The surface this binder covers is a stretch of helices rich in lysine, with a few acidic side chains and patches of exposed isoleucine, leucine and methionine between the charges. It belongs to a DUF4142 domain-containing protein from Bacteroidota. The binder is a 66-residue minibinder built from four short helices. Both the structures and the outcomes described here are computed, with designs judged on their predicted binding interface; nothing is measured, and whether any design really binds is unknown.

Target sequence: MKNKLIVPLMSLMLSATVLDAQDRTDPVKEANSANEKKSDQKLVNEDDAQFLVKSADARMMDSREGKLALERGTTAAIRNYGSLMVKDQAMLLGKIKQLATNRKISLPADISNDKKEGHDELREKTGEDFDKKFIKMMIIDHERDVKLFKKAVESDDKDISNFAKKYQPMIQSHLDKINAIKG

Starting binder sequence: MTKAERLAALREIAQQAPEDPVAPWERLQELRQRPDFDVDEAADDLGIPLQTLKNRIMDLEDLAEQ

Modelled complex:
């Protein structure tokens, strides 16, 4: 009764536990933890830090997914959208890094573990299955980004609110384009 | 919509392989149009990882379009 859980399941569970522990080293959670400590010390604004962290994570992901779409998209529309992601998201990330540095806000060095999982799942797709999953991922992620930028427009930090005002139309355009591709 | 009604709708949206996918898909479309809908908060409210919720949404769309 006790258990055969011991040797073969323990090997699987130890392997899963080791993978879980390595996966729990999450770049976004690390950045958020550092910024929460600074916010508790009144050194940074928590809402501004959350915007910059979430947006940096999203820009890095969109660039990676864009590169994958350039390589695997089956239509010119998908490949061109991928090229747009690589270009525009890299530019936005550069500006987000400047805003964060000027405010001593910690940014993630890599995409979140959640996004790594999504990227791996997309990388396993080919042909039309790739195109369909890519479109759905981009729609969900850009709907999130539109709302994220809309909230940041309300920041009391004029540089952050002005950044969000300036680039919210670009994010909306990215969403409109991927919706048009989906049909 | 009350907080309890919102959470019930989120639970239906996050179901794997629902018997009737059309109703929760339609409710998701209504929620997504709301200015206060935030998929990060939705995942937190459900107690699941964000990518898990995104996958459920994409699967729900596929099922509802059959």

In the starting model, the binder's last helix does much of the work. Lys54, Ile57 and Met58 lie against the target's Ile140, while Glu61 and Asp62 pair with the target's Lys182 and Lys136. Near the middle of the chain, Arg32 pairs with the target's Glu143, Asp40 pairs with the target's Lys54 and Arg144, and the backbone of Arg32, Arg34 and Phe37 hydrogen-bonds to the target's Lys147. Each design below is compared with the working design, the best one so far.

The first edit is aspartate 62 to asparagine, in the last helix. The target is predicted to associate with this variant about as readily as with the starting design, which stays the working design. Asp62 forms a salt bridge with the target's Lys136; Asn62 replaces it with a hydrogen bond. Asparagine has no charge but is still polar, which may be enough for a lysine partner here.

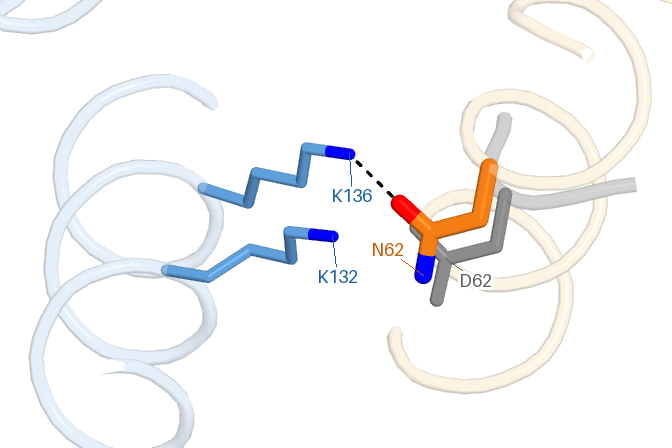
Close-up of aspartate 62 to asparagine, with the old side chain gray, the new one orange and the target's Lys132 and Lys136 blue. Dashes in these pictures mark polar contacts in a single prediction; the discussion ignores those that don't recur across predictions.

The next edit is proline 24 to alanine, in the second helix. Per the model, it probably boosts affinity for the target by a large margin, and it is carried forward. Neither side chain has a steady contact with the target, so the gain does not come from a new touch at this position. Alanine generally suits a helix better than proline, so a steadier binder is one possible reason. Elsewhere, Glu65 picks up a salt bridge with the target's Lys136.

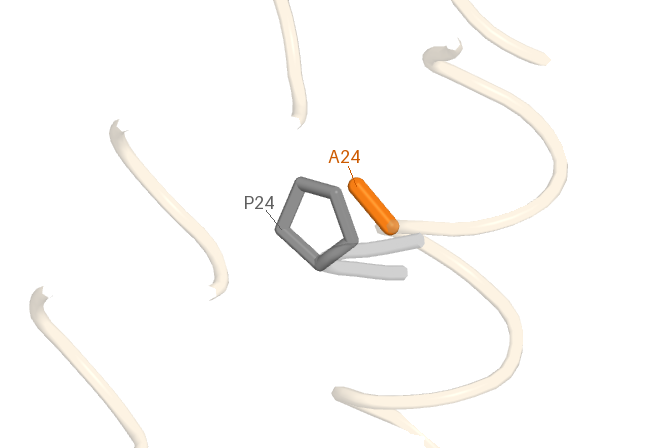
Close-up of proline 24 to alanine, where no target residue is close enough to be drawn.

Four edits come together next: arginine 34 to leucine, valine 39 to alanine, glutamate 61 to glutamine and glutamate 65 to glutamine. With all four in place, binding is expected to drop far below the working design, which stays as it is. Leu34 keeps the backbone hydrogen bond to the target's Lys147, but Ala39 no longer reaches the target's Arg144. Gln61 still lies against Lys136 but loses the salt bridge with Lys182, and Gln65 loses its own with Lys136. The pose also shifts. Removing two negative charges from a lysine-rich area probably hurts, though the set cannot show which edit matters most.

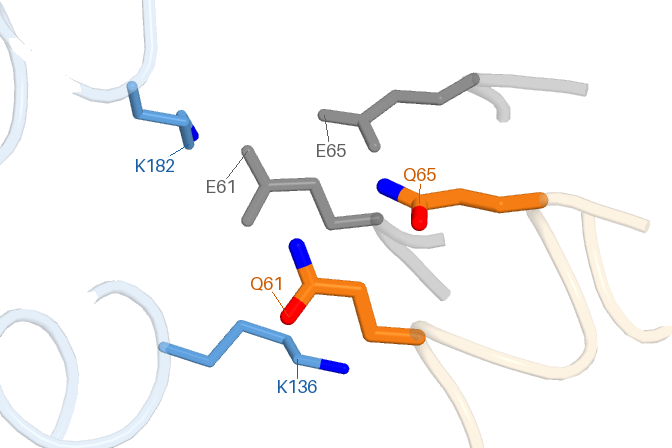
Close-up of glutamate 61 to glutamine and glutamate 65 to glutamine, with the target's Lys136 and Lys182.

Glutamine 51 to phenylalanine is tried alone, at the start of the last helix. The variant is predicted to lose a great deal of affinity, and the edit is dropped. In the working design, the backbone of Gln51 hydrogen-bonds to the target's Asp114, and its side chain rests against Asp114 and Gly118. With Phe51 the model finds no placement it trusts, so there are no new contacts to compare. The larger, nonpolar ring may not fit this setting.

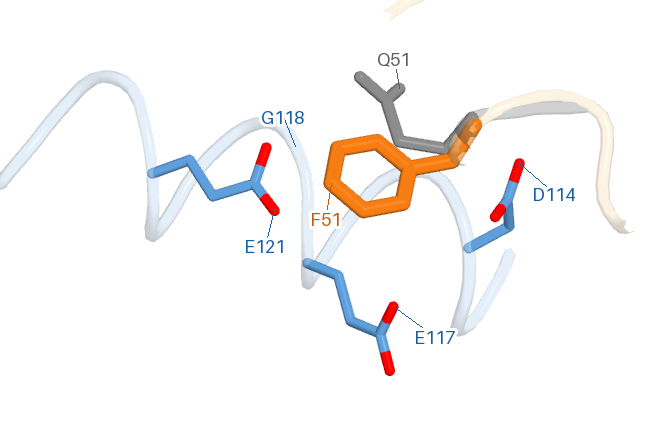
Close-up of glutamine 51 to phenylalanine, laid onto the earlier design's pose, with the target's Asp114, Glu117, Gly118 and Glu121.

Another set follows: arginine 32 to methionine, arginine 56 to lysine, glutamate 61 to alanine and glutamate 65 to serine. The predicted binding verdict is much worse, and none of the four is kept. Before the change, Arg32 pairs with the target's Glu143, Glu61 with Lys182 and Glu65 with Lys136, while Arg56 has no steady contact. Afterwards the complex has no dependable pose. Three charged partners disappear at once, which is a likely reason, but the edits cannot be separated.

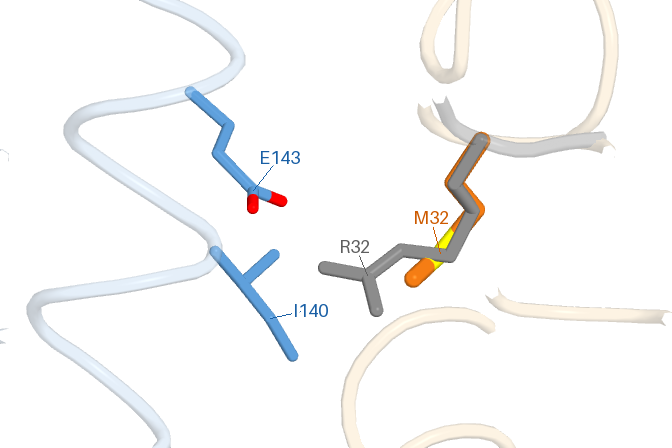
Close-up of arginine 32 to methionine, laid onto the earlier design's pose, with the target's Ile140 and Glu143.

The following edit is lysine 54 to phenylalanine, in the last helix. The target is predicted to associate with this variant more readily than with the working design, a plain gain, and Phe54 is carried forward. Lys54 lies against the target's Ile140 and pairs with Asp141, but it also sits near the like-charged Lys115. Phe54 gives up the salt bridge and keeps the contact with Ile140. A nonpolar ring suits isoleucine and removes the nearby repulsion, which may outweigh the lost pair. The pose shifts too, bringing Pro49 and the backbone of Leu50 to the target's Asp114.

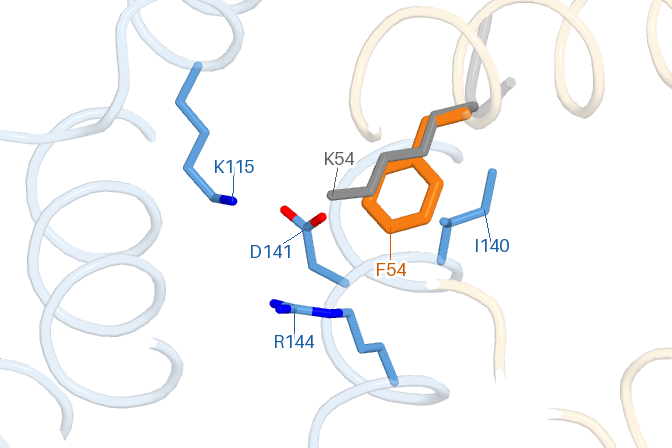
Close-up of lysine 54 to phenylalanine, with the target's Lys115, Ile140, Asp141 and Arg144.

One turn along the surface, asparagine 55 to arginine is tested. Per the model, the edit probably leaves affinity for the target about where it was, so asparagine stays. Asn55 hydrogen-bonds to the target's Glu121; Arg55 forms a salt bridge with the same residue, in a somewhat shifted pose. Both side chains can satisfy an acidic partner, which fits the level result.

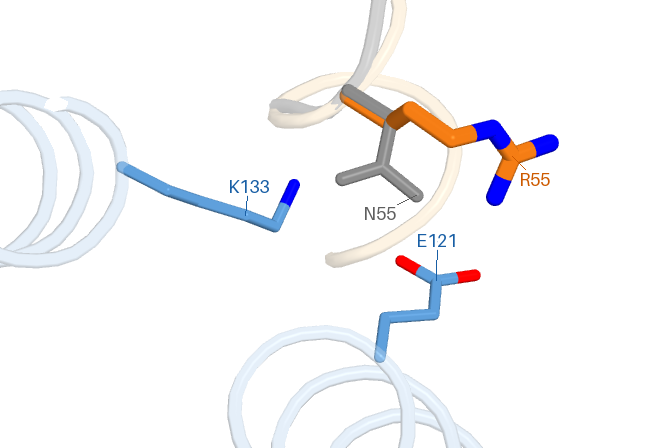
Close-up of asparagine 55 to arginine, with the target's Glu121 and Lys133.

Four edits are then combined: glutamine 33 to tryptophan, proline 49 to arginine, glutamine 51 to asparagine and asparagine 55 to tryptophan. Binding is expected to decrease relative to the working design, plainly though not drastically, and the set is dropped. Many contacts look richer. Trp33 hydrogen-bonds to the target's Glu143, Arg49 pairs with Asp20, and Asn51 adds a side-chain hydrogen bond to the backbone of Asp114. Trp55 swaps the hydrogen bond to Glu121 for broad contact with Gly118, Glu121, Lys125, Lys133 and Met137. The backbone bond from Leu50 to Asp114 is lost, but the contacts as a whole do not explain the decline.

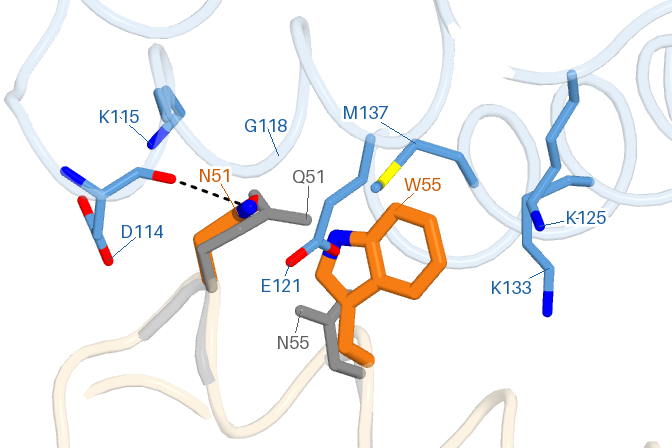
Close-up of glutamine 51 to asparagine and asparagine 55 to tryptophan, with the old binder laid onto the new pose and the target's Asp114, Glu121, Lys133 and Met137 among the residues drawn.

Next comes glutamine 33 to glutamate, in the second helix. The variant is predicted to keep its affinity, and the working design is unchanged. Gln33 only grazes the target's Glu143 and Lys147, and Glu33 only grazes Lys147. With so little contact either way, a new charge probably has little to act on.

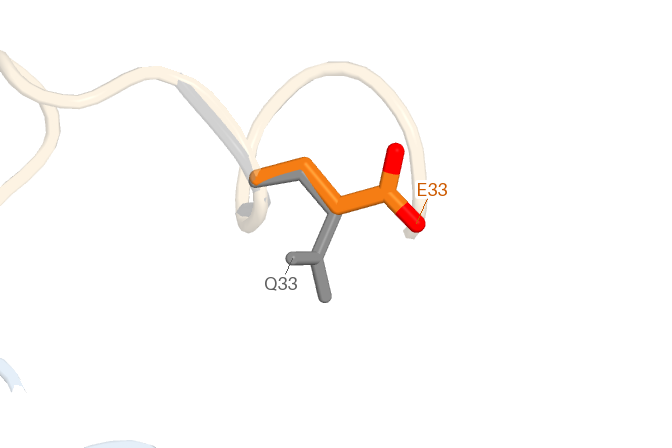
Close-up of glutamine 33 to glutamate, with the old binder laid onto the new pose and no target residue close enough to be drawn.

In the loop after that helix, phenylalanine 37 to lysine is tried. The predicted binding verdict is much worse, so Phe37 stays. Its backbone hydrogen-bonds to the target's Lys147, and the Lys37 variant gives no trustworthy pose. The edit places a positive charge close to another lysine, and that repulsion may contribute.

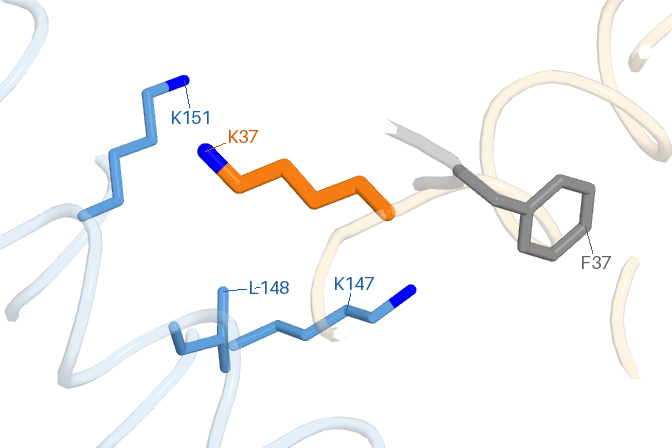
Close-up of phenylalanine 37 to lysine, laid onto the earlier design's pose, with the target's Lys147, Leu148 and Lys151.

The last helix is edited again with phenylalanine 54 to tyrosine. The target is predicted to associate with this variant less readily than with the working design, so Phe54 remains. Tyr54 keeps the contact with the target's Ile140 and adds both packing and a hydrogen bond at Asp141. Leu60 also reaches the target's Leu5. On contacts alone this looks like an improvement, so the predicted loss is left unexplained.

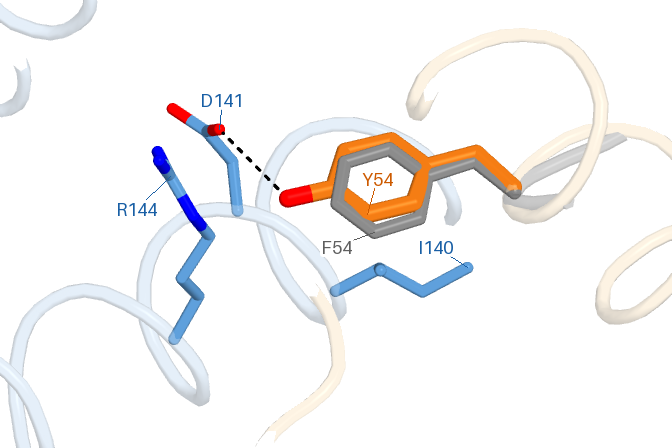
Close-up of phenylalanine 54 to tyrosine, with the old binder laid onto the new pose and the target's Ile140, Asp141 and Arg144.

Back in the loop, the edit is proline 35 to glycine. Per the model, it probably lowers affinity for the target, and it is not kept. Pro35 has no steady contact, whereas the backbone of Gly35 hydrogen-bonds to the target's Lys147. In the shifted pose, however, Arg32, Arg34 and Phe37 all lose their backbone bonds to that lysine. Glycine is more flexible than proline, which may loosen the loop.

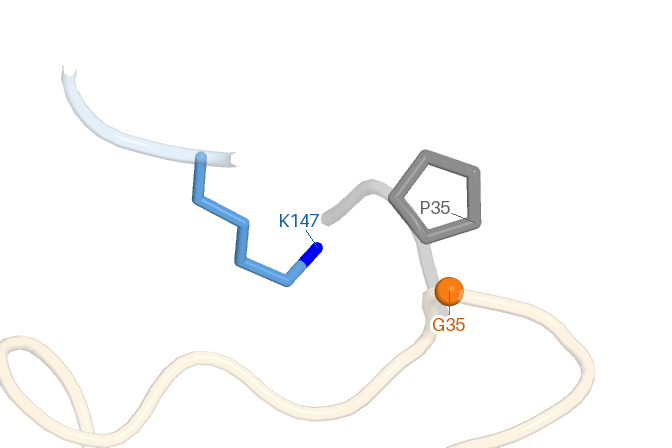
Close-up of proline 35 to glycine, with the target's Lys147.

Leucine 50 to asparagine is the next edit, at the start of the last helix. Binding is expected to fall far below the working design, and leucine stays. Leu50 rests against the target's Arg144, and its backbone hydrogen-bonds to Asp114. Asn50 loses both and gains a hydrogen bond to Lys115, while the pose shifts and Asn55 lets go of Glu121. The smaller, polar side chain is probably a poor replacement for leucine here.

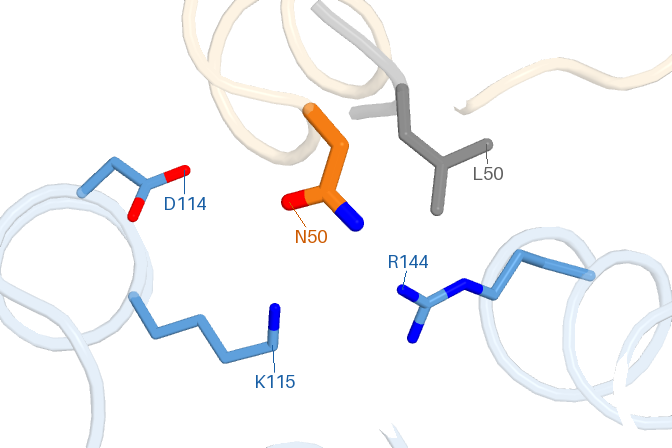
Close-up of leucine 50 to asparagine, with the target's Asp114, Lys115 and Arg144.

A further set combines phenylalanine 37 to leucine, aspartate 40 to glycine, glutamate 61 to histidine and aspartate 62 to leucine. The variant is predicted to lose much of its affinity, and all four edits are dropped. In the working design, Asp40 pairs with the target's Lys54 and Arg144, Glu61 with Lys182, and Asp62 with Lys136. The variant has no reliable pose. Losing so much negative charge opposite basic residues is a likely cause, without showing which edit weighs most.

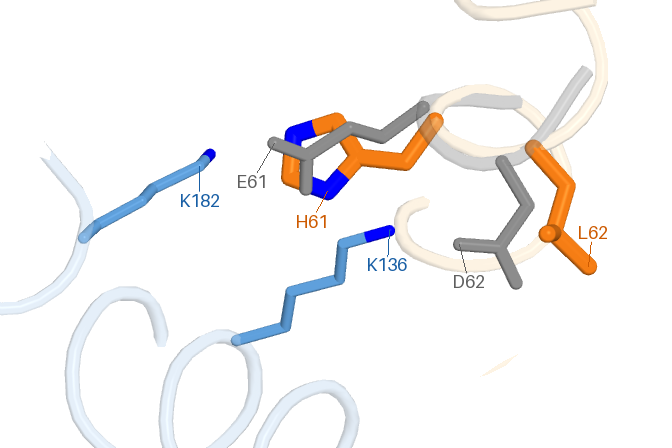
Close-up of glutamate 61 to histidine and aspartate 62 to leucine, laid onto the earlier design's pose, with the target's Lys136 and Lys182.

The next set is aspartate 40 to proline, proline 49 to valine, glutamine 51 to glutamate and phenylalanine 54 to glutamate. The predicted binding verdict is again much worse, and the working design stands. Asp40 gives up its charge, and Glu54 puts one where Phe54 rests against the target's Ile140. Either could hurt, but no convincing pose emerges to separate them from the edits at 49 and 51, which both sit near Asp114.

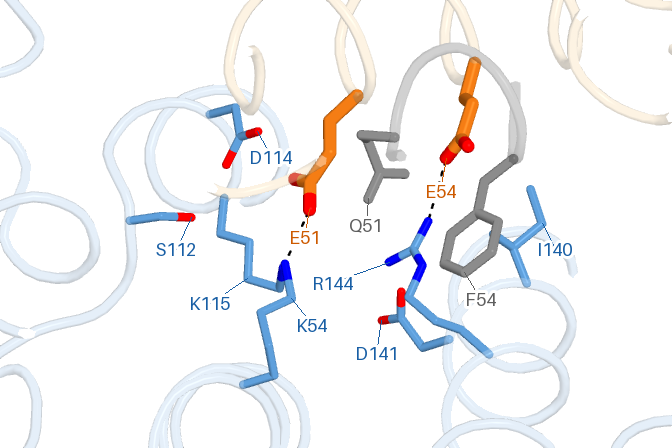
Close-up of glutamine 51 to glutamate and phenylalanine 54 to glutamate, with the target's Asp114, Lys115, Ile140 and Asp141 among the residues drawn.

Arginine 32 to lysine is tested alone. The target is predicted to associate with this variant about as readily as with the working design, and arginine is kept. Lys32 retains the salt bridge with the target's Glu143 and the backbone hydrogen bond to Lys147, losing only a contact with Ile140. The shared positive charge probably accounts for the level result.

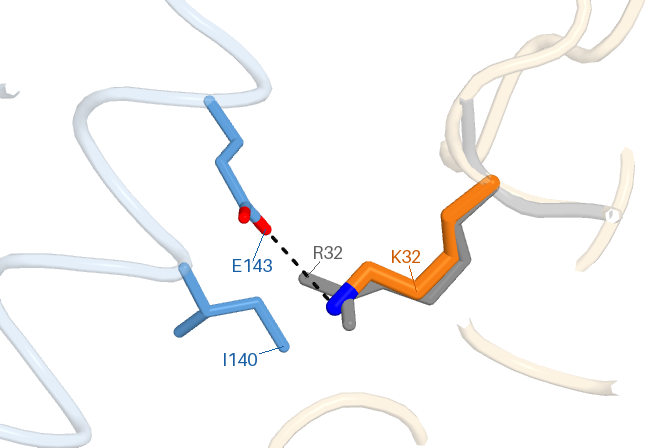
Close-up of arginine 32 to lysine, with the old binder laid onto the new pose and the target's Ile140 and Glu143.

Four edits in the last helix come next: glutamine 51 to phenylalanine, leucine 53 to phenylalanine, arginine 56 to glutamine and methionine 58 to isoleucine. Per the model, together they probably boost affinity for the target, a plain gain, and all four are carried forward. Phe51 now lies against the target's Met61, Asp114, Lys115 and Met137 while keeping the backbone bond to Asp114. Gln56 meets Leu9, and Ile58 touches Lys133 and Ile140 as well as Lys136 and Met137. Phe53 has no steady contact. More nonpolar surface against the methionines and isoleucine may help, but the gain belongs to the set.

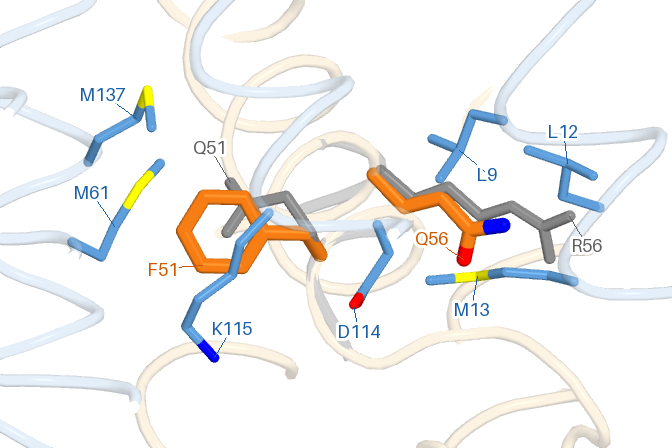
Close-up of glutamine 51 to phenylalanine and arginine 56 to glutamine, with the old binder laid onto the new pose and the target's Leu9, Met61, Asp114 and Met137 among the residues drawn.

The last edit is aspartate 40 to threonine, in the third helix. Binding is expected to drop far below the working design, and aspartate stays. Asp40 pairs with the target's Lys54 and Arg144; Thr40 keeps only a hydrogen bond to Arg144. Threonine carries no charge, which probably matters between two basic residues.

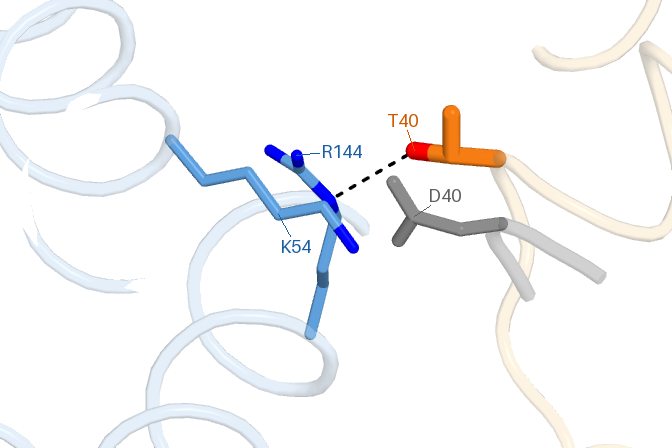
Close-up of aspartate 40 to threonine, with the target's Lys54 and Arg144.

The best design overall is therefore the one carrying alanine 24, phenylalanine 51, 53 and 54, glutamine 56 and isoleucine 58. It is predicted to bind far better than the starting design, through an interface the model places with confidence.

Final binder sequence: MTKAERLAALREIAQQAPEDPVAAWERLQELRQRPDFDVDEAADDLGIPLFTFFNQIIDLEDLAEQ

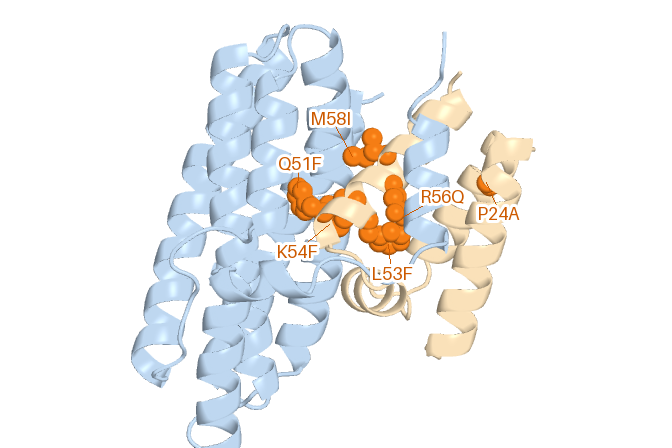
The whole final complex, with the target pale blue, the binder pale orange and the side chains that differ from the start shown as orange spheres.

What this target wants, as far as the predictions go, is a nonpolar ridge flanked by acidic side chains. At 54, they favor phenylalanine against the target's Ile140: lysine and tyrosine both fare worse, and glutamate fails as part of a set. Leucine is favored at 50, where asparagine does badly. Phenylalanine at 51 is less certain, since it fails alone in an earlier design and succeeds only later, alongside three other edits and with Phe54 already present.

Asp40 is the clearest charged position. It faces the target's Lys54 and Arg144, and even threonine costs a lot. Position 62 is more tolerant, accepting asparagine opposite Lys136, while glutamates at 61 and 65 also suit the nearby lysines, though they are only ever replaced within losing sets. At 32, a positive charge opposite Glu143 seems to be what counts, as lysine matches arginine. Position 55 accepts asparagine or arginine near Glu121, and 33 has little influence when changed to glutamate.

Residues that barely meet the target can still matter. The predictions favor alanine over proline at 24 and proline over glycine at 35, and they favor keeping Phe37 in the loop beside Lys147. The main things to avoid are a lysine at 37, a flexible loop at 35 and the loss of negative charge at 40. A richer list of contacts is not a safe guide by itself, as tyrosine 54 shows.